Client: This site on the immunity repressor mixes greasy leucines and valines with charged and polar side chains. How can a minibinder cover the hydrocarbon while keeping the polar groups satisfied?

The target is: MATNDQDVALLQQVIAAELRAARARTGRTQEEVADLTGYHRSTVNRLLGGTRKVDVLQLIDLAKALDTTPGEILDAAQREYERKKDTGPDPK

The starting binder, 67 residues long, is: MSERERGIADVREKARERIRRGNIAGAAYILILLEQIVEVYEKENPELARRARELIEEIREELRRAQ

Predicted starting complex, target first:
Amino acid sequence: MATNDQDVALLQQVIAAELRAARARTGRTQEEVADLTGYHRSTVNRLLGGTRKVDVLQLIDLAKALDTTPGEILDAAQREYERKKDTGPDPK
Amino acid sequence: MSERERGIADVREKARERIRRGNIAGAAYILILLEQIVEVYEKENPELARRARELIEEIREELRRAQ
């Protein structure tokens, strides 16, 4: 099941990227997202930067702050994950 | 109902869609996220943990049926 760990890590990176894209579409700053979620600014920075794992509750809270739904973020992430899996490097 | 409960329902629907489309890895990722809720919140919010367990069971059944 080593493939599951790689797939999860790639999907987490793509989710962070999709959250950043959603933030850009709203025009909200990371500070505004922190205010809306109640998270510390550094936590928002880490979650959107992909250096910290996004759990389901954080995804839900962030999606609301970004005027979207967790389902929309997951859909966009799945599409980008599929694209990266096809075009990314395939090392041994 | 709370905003988090609405978000959880949305996640459930997306897991079901992934199974229907044959995206097993994507559904498995959602299961991992839900299992984290059970472990983290069992003491602080047992109602949330119970609902997450029910959802995990539903998704597992759908995965079995799709395989």

Consultant: We can compare each mutant with its parent, the best design up to that point. All structures and outcomes are computed rather than measured, with each effect drawn from comparing predicted interfaces. Edited residues always belong to the binder, and the partners they touch belong to the target.

Client: What about D10F with L48Y? Asp10 touches Pro70 and hydrogen-bonds to the Gly71 backbone, while Leu48 rests against Leu57.

Consultant: Computed binding goes down, and no reliable complex emerges. A phenylalanine side chain cannot make that hydrogen bond, but either edit could be responsible.

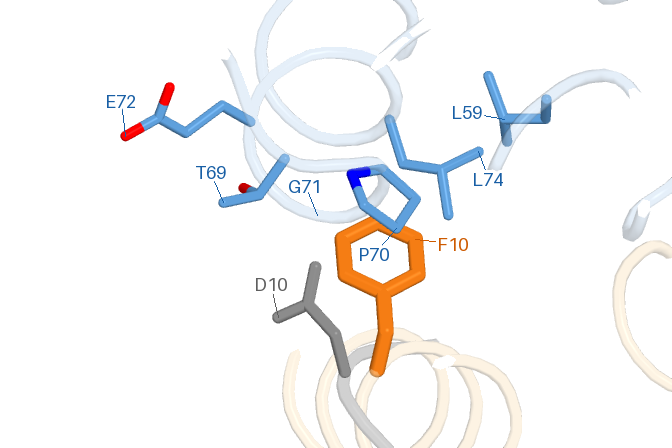
D10F, overlaid on the parent's pose near target Pro70 and Gly71, with the old side chain gray, the new one orange and target residues blue. Each close-up shows one of several predicted models, with close polar atoms joined by dashes; the discussion ignores those that don't recur across predictions.

Client: And R4W with Y29V? Arg4 touches Leu57 and pairs with Asp61. Tyr29 lies against Val8, Leu11, Gln12 and Ile15, hydrogen-bonding to Gln12.

Consultant: That is a poorer predicted binder, with an uncertain placement. Losing either the salt bridge or the ring's broad coverage may be costly.

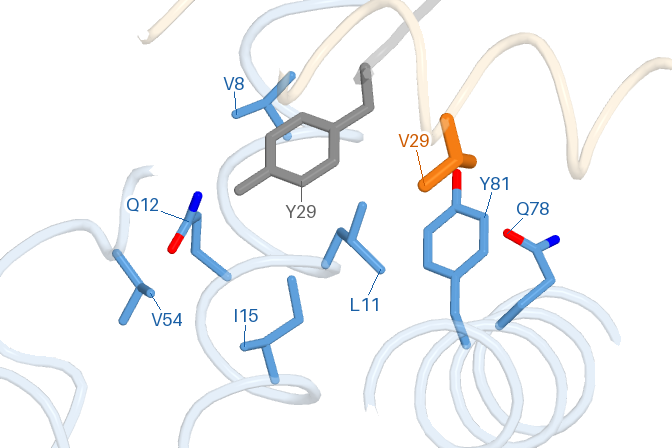
Y29V beside target Val8, Leu11, Gln12 and Ile15.

Client: R4Q changes the same arginine, and comes with L33Q, where the leucine touches Val56.

Consultant: Predicted binding falls, and the new contacts cannot be trusted. Glutamine removes a charge at one position and a hydrophobic surface at the other, and either could matter.

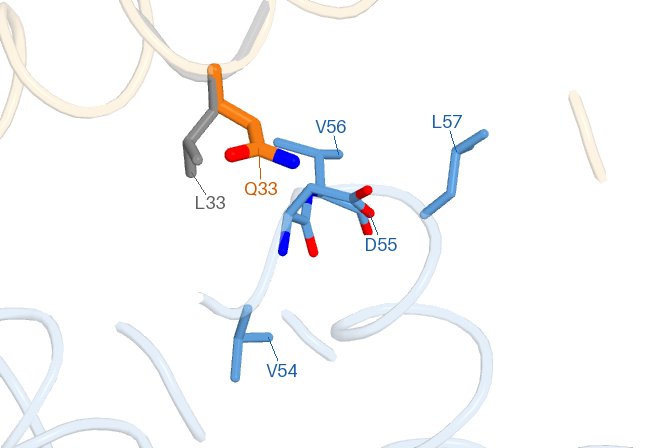
L33Q, overlaid on the parent's pose near target Asp55 and Val56.

Client: How about I30L with Q36M? Ile30 meets Leu74, and Gln36 grazes Lys53 and Asp55.

Consultant: This mutant is a poorer predicted binder. It has no dependable pose, so contacts cannot explain why.

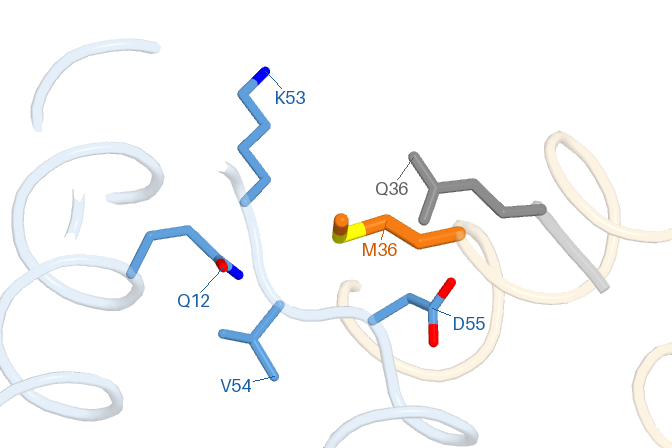
Q36M near target Lys53 and Asp55.

Client: What does E3D do alone? Glu3 lies against Lys64 and forms a salt bridge with it.

Consultant: Computed binding goes up, and this becomes the parent. Asp3 keeps the same contacts, so they don't explain the gain. Perhaps the shorter chain gives up less freedom on pairing.

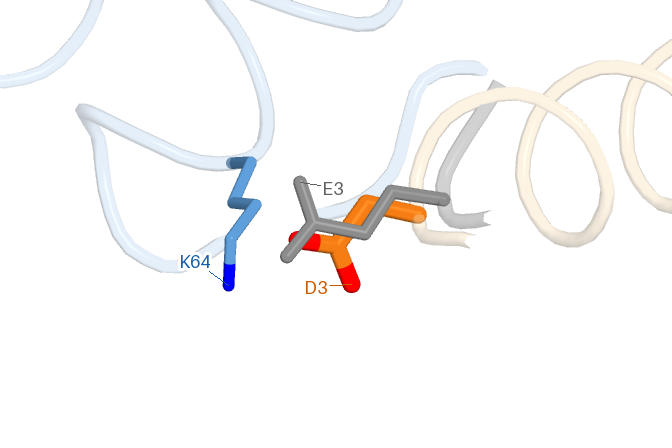
E3D beside target Lys64.

Client: And D10E, at the aspartate that meets Pro70 and the Gly71 backbone?

Consultant: Computed binding is essentially unchanged, so Asp10 stays. Glu10 keeps the backbone bond and adds a hydrogen bond to Thr69, while binder Leu48 loses contact with Leu57. These changes may cancel.

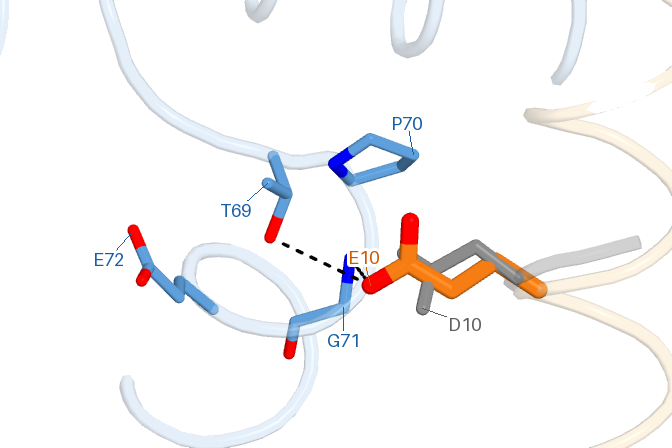
D10E near target Thr69, Pro70 and Gly71.

Client: What of E13R? Glu13 has no consistent partner on the target.

Consultant: It gives a poorer predicted binder with no trustworthy placement. Contacts offer no explanation, although reversing a charge might disturb the binder's own helix.

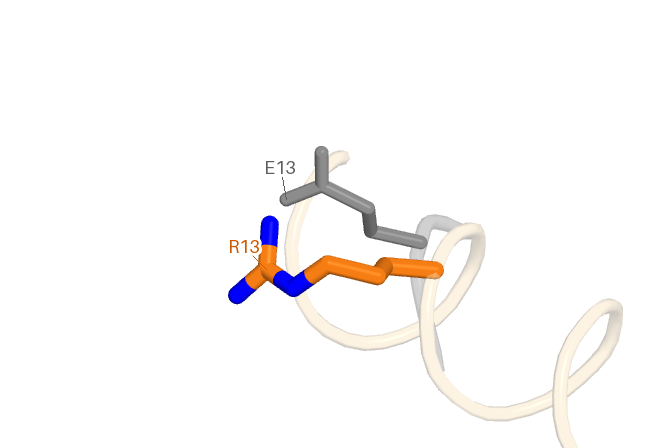
E13R, with no target residue close enough to be drawn.

Client: Suppose we take L33A with I37A. Both old side chains touch Val56.

Consultant: Computed binding rises sharply, and both edits are carried forward. Ala33 meets Asp55 and makes a backbone-to-backbone hydrogen bond with Val56, while Ala37 touches Asp55 and Leu57. Binder Lys14 and Arg18 also gain contact with Leu74, though some packing is lost elsewhere. The smaller pair probably lets the second helix settle closer, but neither edit can be credited alone.

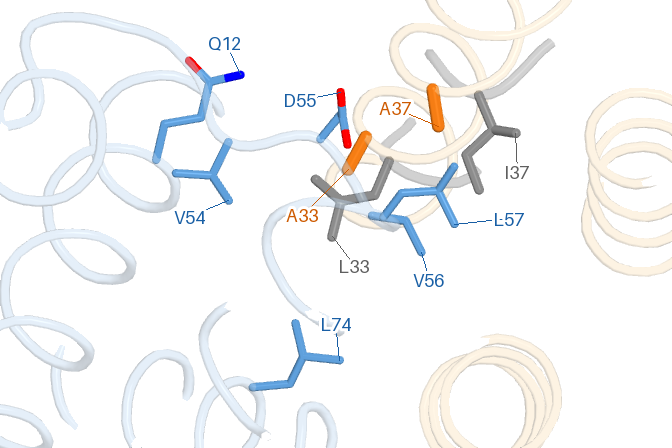
L33A and I37A near target Asp55, Val56 and Leu57.

Client: What about R4H with V40R? Arg4 still pairs with Asp61, and Val40 only brushes Asp55.

Consultant: The mutant is a much better predicted binder and becomes the parent. His4 hydrogen-bonds to Asp61, and Arg40 forms a salt bridge with Asp55, despite lying near the target's positive Arg52. Engaging both acids plausibly helps, though the edits' shares are unknown.

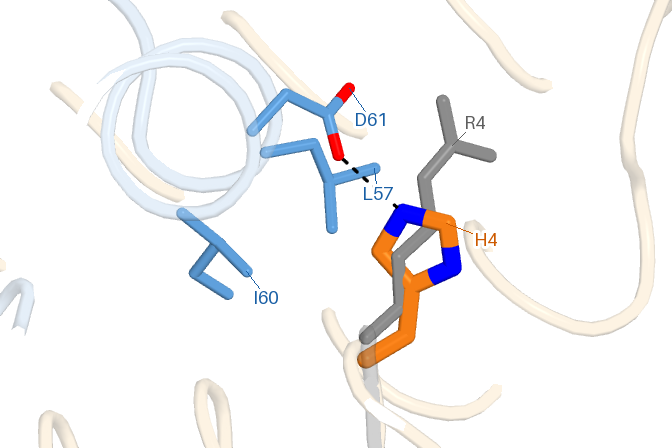
R4H beside target Leu57, Ile60 and Asp61.

Client: And A25E with A33L? Ala25 lightly touches Asp7, Val8, Leu11 and Tyr81. Ala33 has its Asp55 contact and backbone bond to Val56.

Consultant: Computed binding drops steeply. Glu25 pairs with Lys85 but sits near the like-charged Asp7. Leu33 touches Ile15 and Val56 and keeps the backbone bond, while binder Lys14 and Tyr29 lose Leu74. Repulsion, added bulk or both may shift the fit.

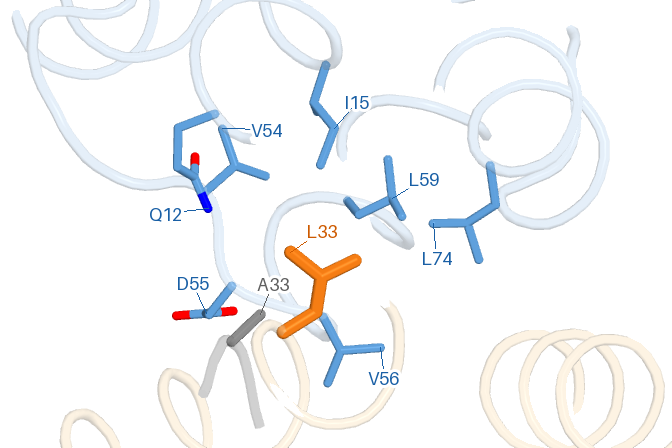
A33L near target Ile15, Val56 and Leu74.

Client: How does K14H with R40E fare? Lys14 lies along Gly71, Leu74 and Asp75, pairing with that acid. Arg40 pairs with Asp55, near Arg52.

Consultant: It is a far poorer predicted binder, without a credible pose. Both salt bridges are probably lost, and Glu40 would face another acid.

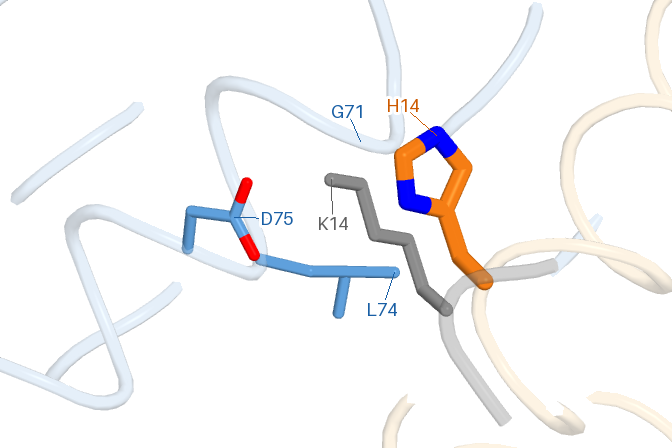
K14H beside target Gly71, Leu74 and Asp75.

Client: And D10S with R40Y? Asp10 touches Pro70 and here hydrogen-bonds to both Thr69 and the Gly71 backbone. Arg40 has its Asp55 bridge.

Consultant: Modelled binding goes down a long way, leaving the arrangement uncertain. Each edit removes a charged group that had a partner, which may account for the loss.

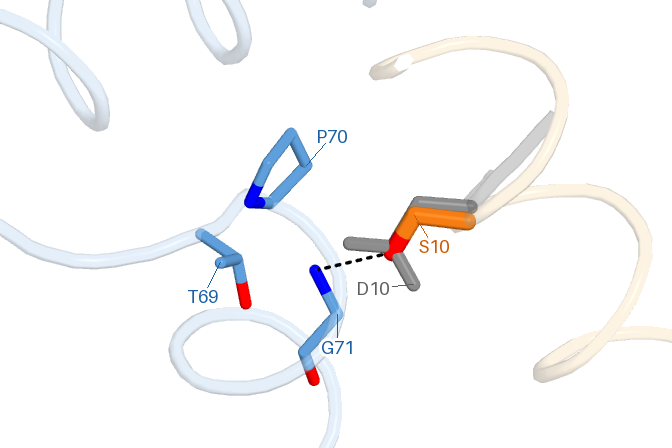
D10S near target Thr69, Pro70 and Gly71.

Client: What about R18F alone? Arg18 hydrogen-bonds to the Leu74 backbone and pairs with Asp75.

Consultant: Computed binding goes down. Phe18 rests against Leu74 and Gln78, and more packing appears elsewhere, but this apparently fails to replace arginine's polar bonds.

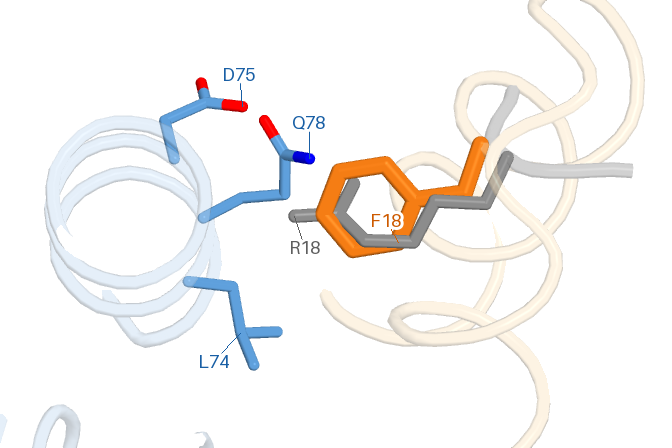
R18F beside target Leu74, Asp75 and Gln78.

Client: Consider G7F with D10N. Gly7 skims Ile60 and Pro70, and Asp10 meets Thr69, Pro70 and Gly71.

Consultant: The result is a much poorer predicted binder, with no reliable contacts to inspect. A ring may not fit where glycine sat, or position 10 may need its charge.

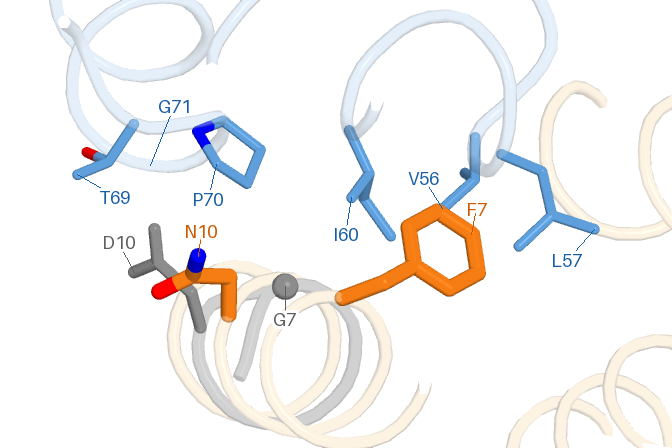
G7F and D10N, overlaid on the parent's pose near target Ile60, Pro70 and Gly71.

Client: And N23W with A28R? Asn23, in a loop, hydrogen-bonds to Gln78, while Ala28 has no lasting contact.

Consultant: Computed binding goes up, and both edits are kept. Trp23 lies against Gln78, and Arg28 touches Asn4 and Val8, hydrogen-bonding to the Asn4 backbone. Binder Arg18 gains contacts with Leu74 and Gln78, and binder Ala25 with Tyr81. Together the edits seem to widen the interface.

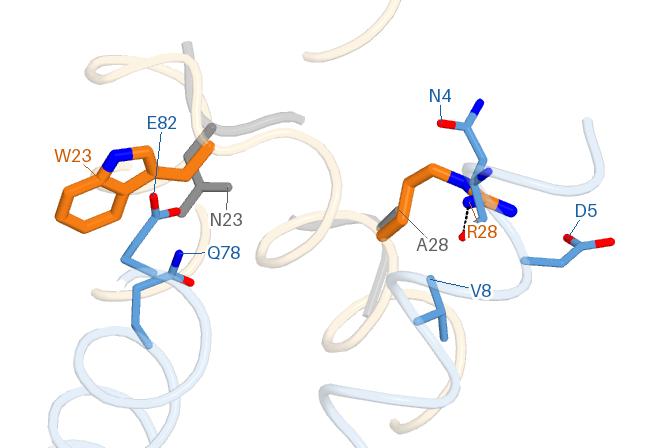
A28R and N23W near target Asn4, Val8 and Gln78.

Client: What about D10E with R18F on this parent? Asp10 meets Pro70 and Gly71, and Arg18 engages Leu74, Asp75 and Gln78.

Consultant: Predicted binding declines. Glu10 hydrogen-bonds to Thr69 and the Gly71 backbone, while Phe18 only rests against Leu74 and Gln78. The earlier single edits point to R18F as the likelier cause.

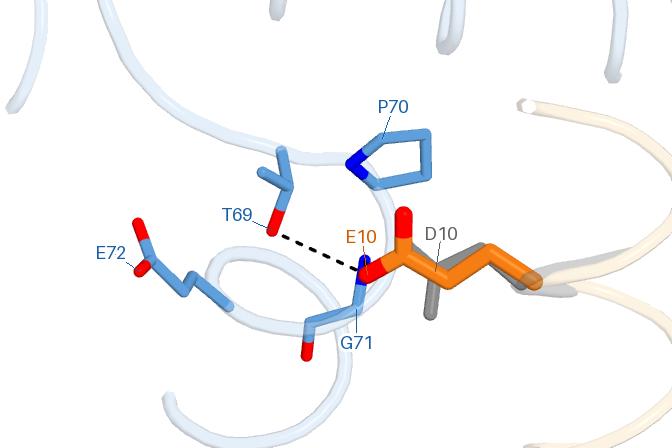
D10E beside target Thr69, Pro70 and Gly71.

Client: Which design is best overall?

Consultant: The one carrying E3D, R4H, N23W, A28R, L33A, I37A and V40R. It is a far better predicted binder than the start, and its interface is modelled with confidence.

Its sequence is: MSDHERGIADVREKARERIRRGWIAGARYILIALEQAVERYEKENPELARRARELIEEIREELRRAQ

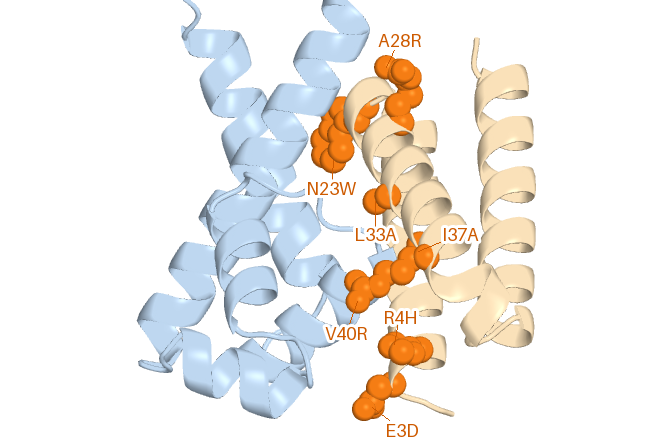
The whole final complex, with the target pale blue, the binder pale orange and side chains that differ from the start as orange spheres.

Client: So what does this target want from a binder?

Consultant: The predictions favor a hydrophobic center edged with matched polar groups. In the center, binder Tyr29 covers target Leu11 and Ile15, Ile30 meets target Leu74, Val11 and Leu34 meet target Val56, and Tyr41 and Leu48 meet target Leu57. Small side chains at binder positions 33 and 37 are favored, as a pair, against target residues 55 to 57.

Around the edge, they favor a short acid at binder position 3 for Lys64, and either acid at 10 for the Gly71 backbone. The best design also has a hydrogen-bonding histidine at 4 for Asp61, positive side chains at 14 and 18 for Asp75, and arginine at 40 for Asp55. Binder Trp23 and Arg28 together extend the coverage.

They disfavor trading binder Arg18 for phenylalanine, or Glu13 for arginine. Less certainly, since the evidence comes from paired edits, they also disfavor bulk at binder positions 7 and 33, acids at 25 and 40, a neutral residue at 10, and a small one at 29.